Substitutions in a minibinder against phosphoribosylglycinamide formyltransferase 1

A lysine stands out at this binding site, carrying a positive charge on a target helix beside a strand rich in isoleucine. The target is phosphoribosylglycinamide formyltransferase 1 from Candidatus Pacearchaeota, and the 79-residue minibinder meets it mainly through the binder's first helix, second strand and the loop that follows. All structures and binding outcomes described here come from computation, and none has been measured.

Target sequence: MTLVILTSSSPKLIGQLNPSLIITNNPNPSKLDFPCIIIEDKNFNSRKEYDLSIKEKLDNINPDLIILADYNKIIKSPELLEKYKDKIINIHLSYLPNFPGYKAHEQAWKAKVKESGYTLHRINGHVDKGQILKQEKVDISDCKSPKEIKDKLSKSAWKGLKELIATL

Starting binder sequence: SPYPKLTDAEISRALLRALIVARIIRAKWARGNDDTAADIAELRELKGLLEANGAEVVLEITNERGDTLRLAIIDPPPQ

Each design is made from, and compared with, the best one so far, called the reference. The starting binder is the first reference.

What happens when Ile74, in the binder's second strand, changes to Thr?

Result: Predicted affinity decreases, and Ile74 stays. In the reference, this isoleucine rests against target Ile38. Threonine is smaller and more polar, so it may cover that hydrophobic neighbour less well. The new design cannot be placed reliably on the target, however, which leaves its contacts unknown.

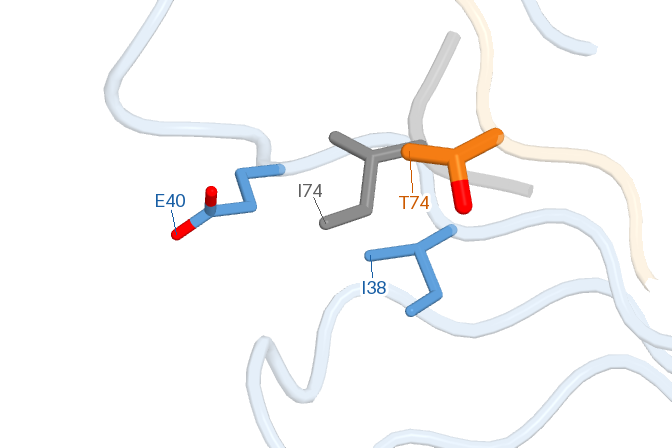
Binder Ile74 to Thr is shown near target Ile38 and Glu40, with the old side chain gray, the new one orange and target residues blue. Only one of the repeated predictions is pictured each time, with dashes for its possible hydrogen bonds; the text counts only contacts that most of the models share.

How does the binder respond to Glu60 to Pro in its first strand?

Result: The predicted loss is large, so the reference stands. Glu60 forms a salt bridge with target Lys31, while the proline design yields no trustworthy bound structure. Proline restricts the backbone and lacks the amide hydrogen used in strand pairing, so damage to the binder's own sheet is a plausible cause.

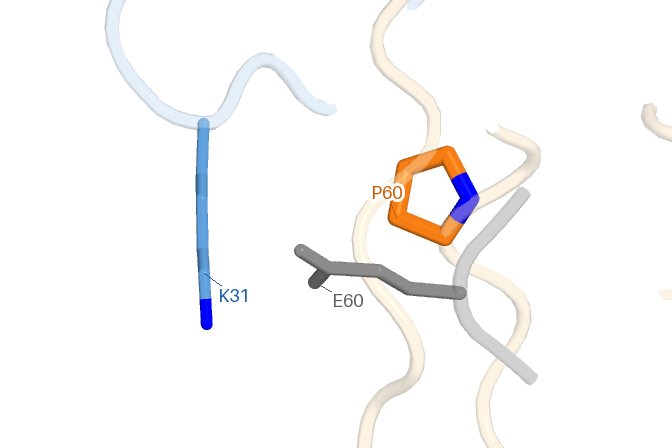
Binder Glu60 to Pro appears beside target Lys31, with the variant laid onto the reference pose.

Does Leu16 to Ile, in the binder's first helix, make a difference?

Result: It brings a large predicted gain, and this design becomes the reference. Leu16 touches target Asn60 and Ile61, whereas Ile16 here keeps just Asn60. One turn away, binder Ser12 gains a hydrogen bond to target Glu56 and settles against both Glu56 and Lys57. Moving the side chain's branch closer to the backbone may let the whole helix seat better.

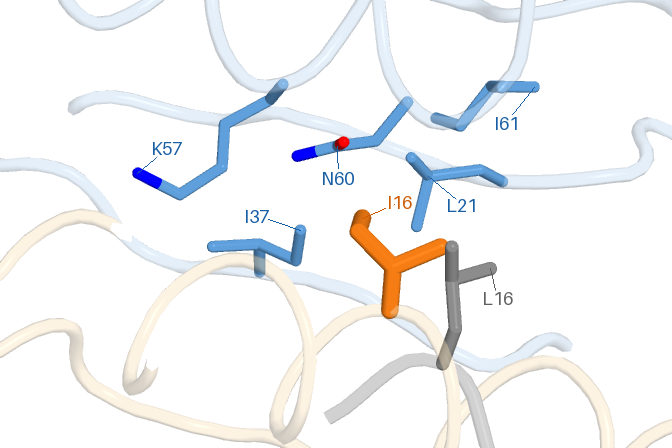
Binder Leu16 to Ile is drawn among target Leu21, Ile37, Lys57, Asn60 and Ile61.

What follows from Arg23 to Asn, farther along the same helix?

Result: Predicted affinity increases, and Asn23 is carried forward. Arginine hydrogen-bonds to the backbone of target Pro19 and lies against Ser20 and Pro35. Asparagine bonds to the Ser20 backbone instead and still touches Pro35, although binder Leu19 loses contact with target Cys36. A short amide may reach this backbone with less flexibility to give up than a long arginine.

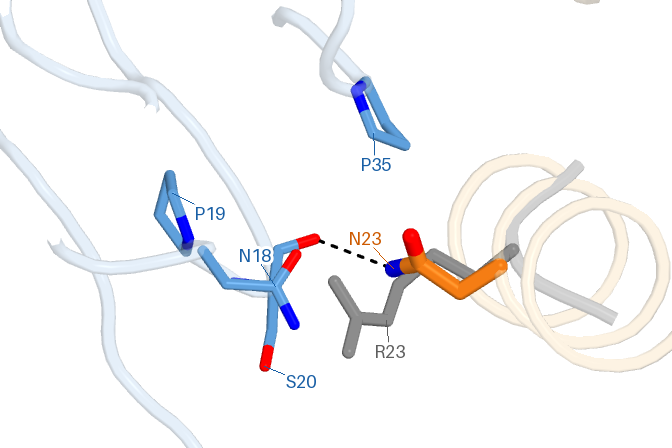
Binder Arg23 to Asn is shown with target Asn18, Pro19, Ser20 and Pro35.

How does Arg26 to Trp, also in the first helix, fare?

Result: It is predicted to diminish binding sharply and is dropped. Arg26 hydrogen-bonds to the backbone of target Asp33 and leans on Phe34 and Pro35. Tryptophan finds no lasting partner, and binder Arg70 also loses touch with target Lys31. The rigid ring probably cannot reproduce arginine's combination of reach and hydrogen bonding along this target loop.

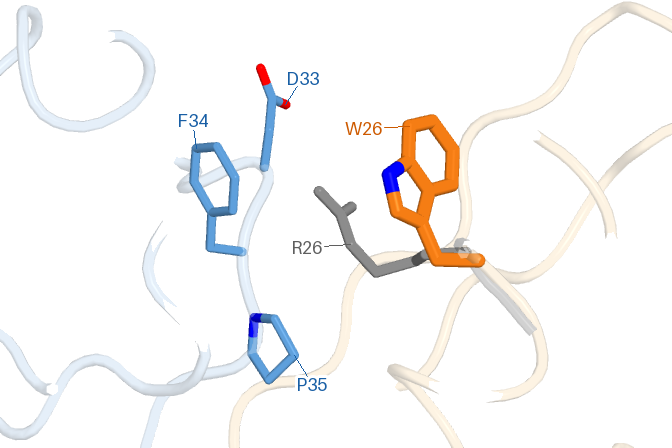
Binder Arg26 to Trp appears beside target Asp33, Phe34 and Pro35.

What does Pro78 to Phe do in the binder's terminal loop?

Result: Predicted affinity decreases steeply, and Pro78 remains. Either residue touches target Phe44, and the new design even adds contact between binder Leu15 and target Lys57. The contacts therefore do not explain the outcome. One possibility is that proline's constrained backbone holds the tail in a useful shape.

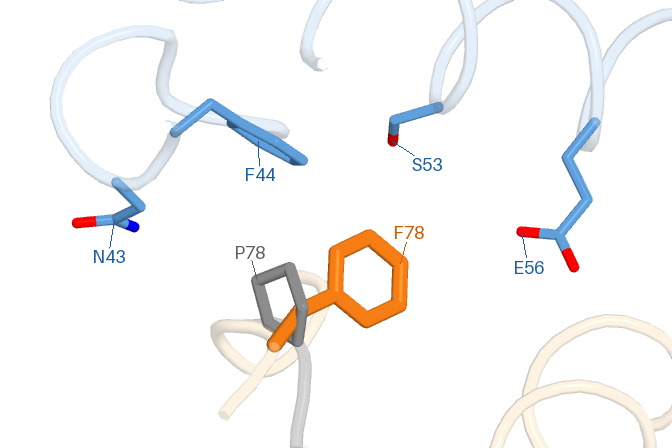
Binder Pro78 to Phe is drawn with target Asn43, Phe44, Ser53 and Glu56.

What if Ala9 to His in the first helix is combined with Pro78 to Trp in the tail?

Result: The pair gives a predicted loss, and neither is kept. Ala9 only grazes target Glu56, while His9 presses against it and forms a hydrogen bond. Trp78 retains proline's contact with target Phe44 and extends to Leu52, Ser53 and Glu56. Meanwhile, binder Ser12 loses its hydrogen bond to target Glu56, and binder Leu15 leaves target Ile37. The new contacts may come at the expense of the existing fit, but neither substitution can be blamed alone.

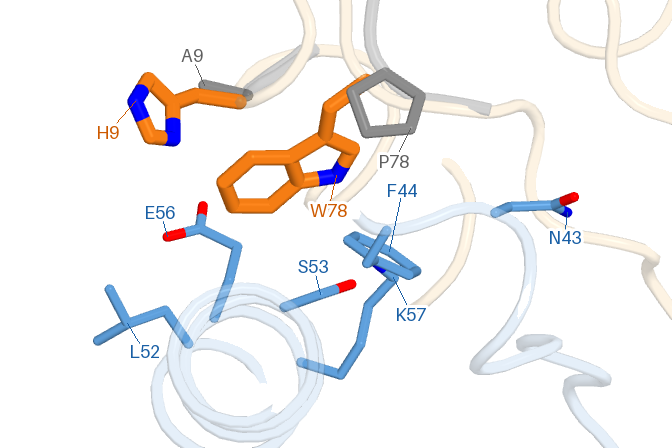
Binder Pro78 to Trp and Ala9 to His are shown with target Asn43, Phe44, Leu52, Ser53, Glu56 and Lys57.

What is the effect of Arg13 to Gln in the first helix?

Result: Predicted affinity is essentially unchanged, and the reference keeps Arg13. Both side chains merely brush target Asn60. With so little involvement in the interface, this position seems to have no particular need for a positive charge.

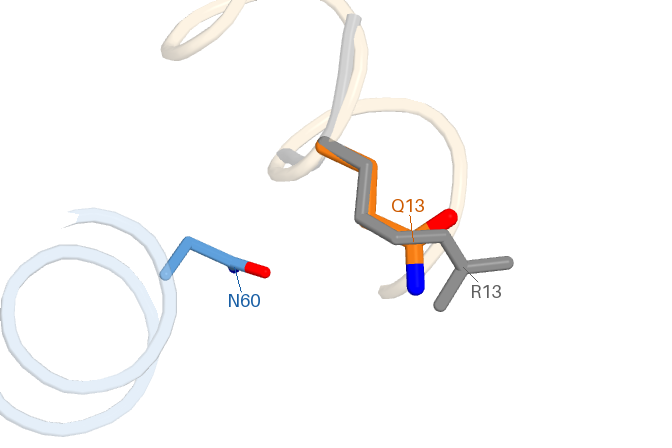
Binder Arg13 to Gln appears next to target Asn60.

How do Leu15 to Glu in the first helix and Ala72 to Val in the second strand fare together?

Result: They are predicted to boost binding, and both enter the reference. Glu15 preserves leucine's contact with target Ile37 and adds a salt bridge to target Lys57. Ala72 scarcely reaches target Cys36, whereas Val72 sits against Ile38. Binder Ile73 and Asp75 gain contact with target Ile37 as binder Leu19 loses it, and Asp75 also meets target Ile39. Charge pairing and a larger, strand-favoring side chain could each help, but this design does not separate them.

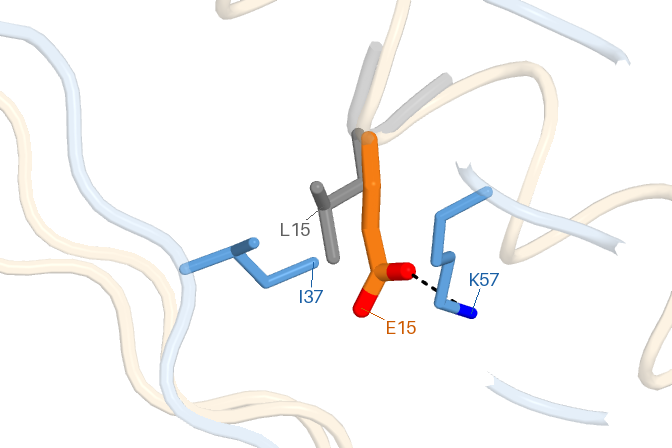
Binder Leu15 to Glu is drawn with target Ile37 and Lys57.

What comes of Asp75 to Gly, just past the second strand?

Result: A large predicted loss follows, so Asp75 is retained. Glycine preserves the backbone hydrogen bond with target Ile38 but gives up aspartate's salt bridge to target Lys57 and its contacts with Ile37 and Ile39. Binder Leu19 regains target Ile37, evidently without making up the difference. Both the missing side chain and a looser backbone may contribute.

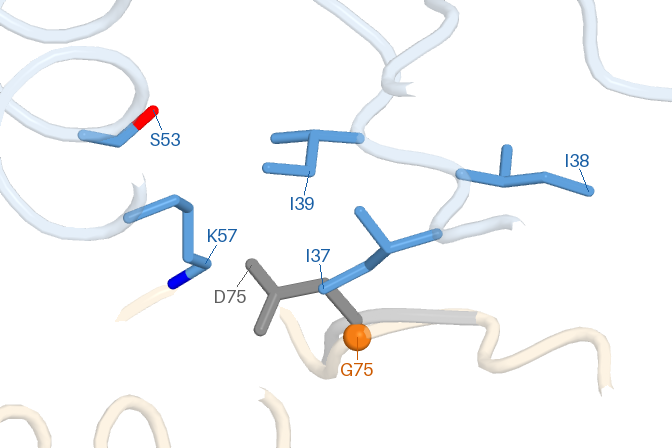
Binder Asp75 to Gly is shown among target Ile37, Ile38, Ile39, Ser53 and Lys57.

How does Arg70 to Val in the second strand affect the design?

Result: Predicted binding holds about level, and Arg70 stays. Arginine lies against target Lys31, bringing positive charges close together. Valine keeps the contact without the charge. Its lack of benefit suggests that the repulsion is mild, perhaps because water screens it.

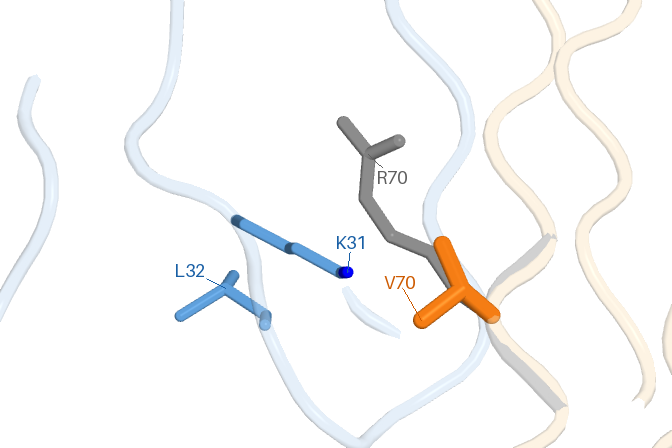
Binder Arg70 to Val appears with target Lys31 and Leu32.

What happens with Glu60 to Asp in the binder's first strand?

Result: There is little predicted change, and Glu60 remains. The shorter aspartate loses the salt bridge to target Lys31 and has no consistent contact with the target. That bridge thus appears dispensable, supporting the idea that proline's earlier effect at this position comes from the backbone.

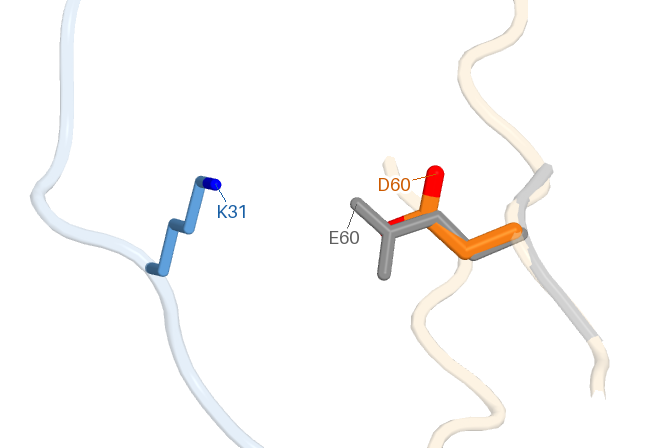
Binder Glu60 to Asp is drawn beside target Lys31.

Does Leu19 to Val in the first helix alter the prediction?

Result: Predicted affinity increases, and Val19 joins the reference. Valine keeps leucine's contacts with target Leu21 and Pro35 and adds Ile37. Binder Leu71 now meets target Pro35, and binder Val72 meets target Cys36. In exchange, binder Glu15 and Asp75 part from target Ile37, and binder Arg26 from target Pro35. The compact side chain may fit this hydrophobic patch better and let the binder's strand settle closer.

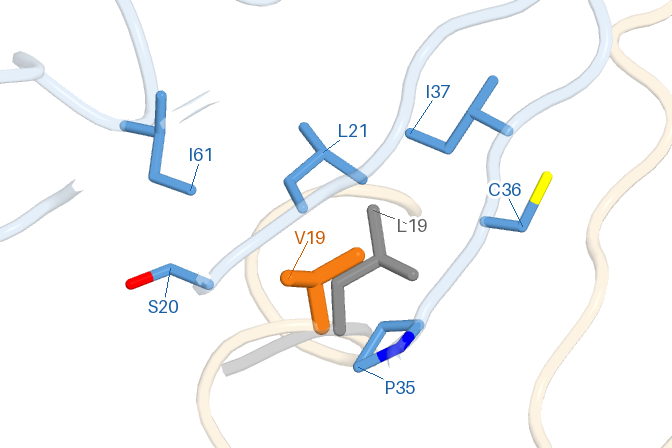
Binder Leu19 to Val is shown among target Ser20, Leu21, Pro35, Cys36, Ile37 and Ile61.

Where does Glu15 to Ile, in the same helix, leave the design?

Result: Predicted affinity is much the same, so Glu15 stays. Isoleucine trades the salt bridge with target Lys57 for nonpolar contact with Lys57 and Ile37, and binder Ser12 gains a hydrogen bond to target Glu56. Lysine has a hydrocarbon stem as well as a charged tip, which may explain why either kind of partner serves.

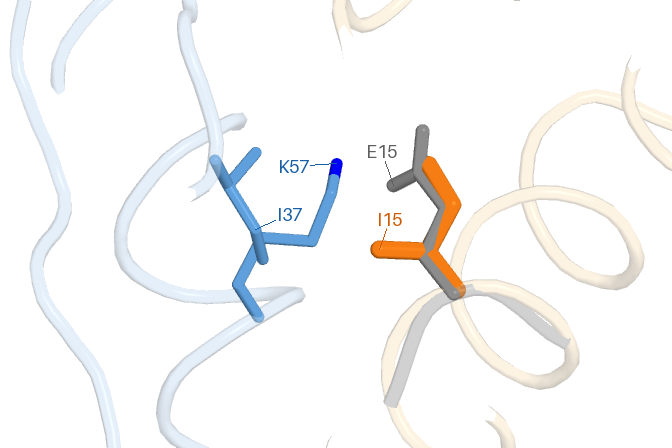
Binder Glu15 to Ile appears with target Ile37 and Lys57.

What does Ile74 to Arg do in the second strand?

Result: Neither a clear gain nor a loss is predicted, and Ile74 is kept. Arginine still rests on target Ile38, while adding a salt bridge to target Glu40 and a hydrogen bond to the backbone of target Pro27. Its long stem may cover Ile38 in a way threonine cannot, with the polar additions only repaying the cost of shedding water and losing mobility.

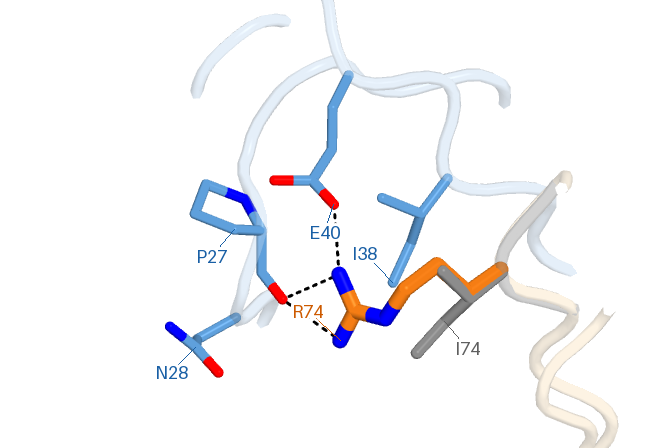
Binder Ile74 to Arg is drawn with target Pro27, Asn28, Ile38 and Glu40.

How does the design fare with Glu15 to Lys in the first helix?

Result: The substitution is predicted to diminish binding greatly and is not kept. The salt bridge to target Lys57 gives way to neighbouring positive charges. Binder Ser12 also loses its hydrogen bond and close fit with Lys57, bonding to target Asn60 instead. Since uncharged isoleucine is tolerated here, repulsion is a likelier cause than the missing bridge alone.

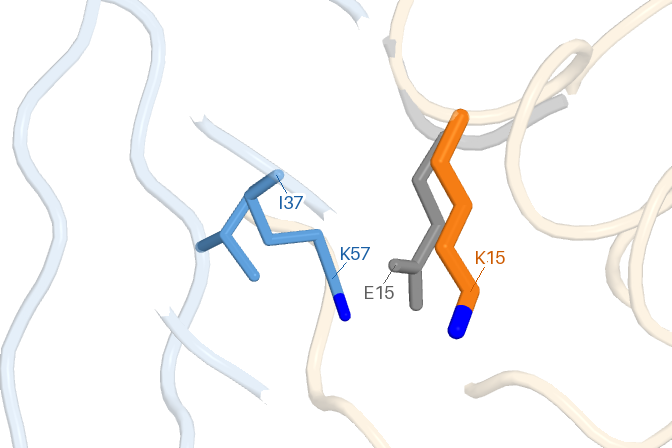
Binder Glu15 to Lys is shown beside target Ile37 and Lys57.

The best design overall carries Leu15 to Glu, Leu16 to Ile, Leu19 to Val, Arg23 to Asn and Ala72 to Val. It shows a large predicted gain over the start, and its interface is modelled with confidence.

Final binder sequence: SPYPKLTDAEISRAEIRAVIVANIIRAKWARGNDDTAADIAELRELKGLLEANGAEVVLEITNERGDTLRLVIIDPPPQ

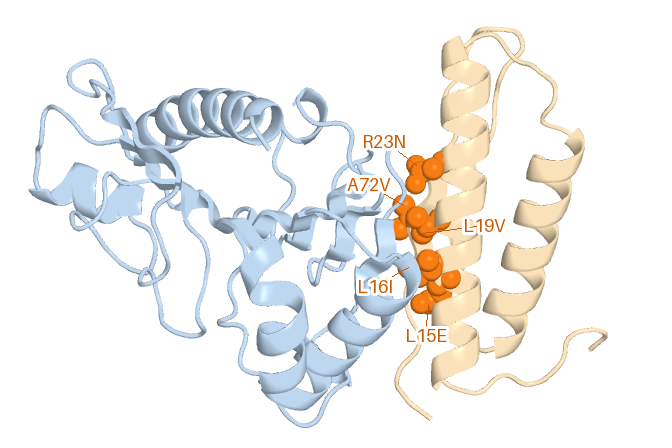
The whole final complex shows the target in pale blue and the binder in pale orange, with side chains that differ from the start as orange spheres.

The predictions favor a binder that pairs with the target's strand, using backbone hydrogen bonds from binder Leu71, Ile73 and Asp75 to target Cys36 and Ile38. Binder positions 72 and 74 cover target Ile38, with valine at the former and isoleucine or arginine at the latter. On the binder helix, the branched hydrophobic residues Ile16 and Val19 are preferred to leucine, while Asn23 and Arg26 supply hydrogen bonds to the backbone of target loops. Around target Lys57, the favored binder residues are Ser12, Asp75 and either glutamate or isoleucine at position 15.

The predictions disfavor a positive charge at binder position 15, tryptophan at 26, proline in the strand at 60, threonine at 74, glycine at 75 and an aromatic ring in place of Pro78. Adjusting charge interactions near target Lys31 makes little predicted difference, whereas a close hydrophobic fit and compatible partners for target Lys57 appear to matter much more.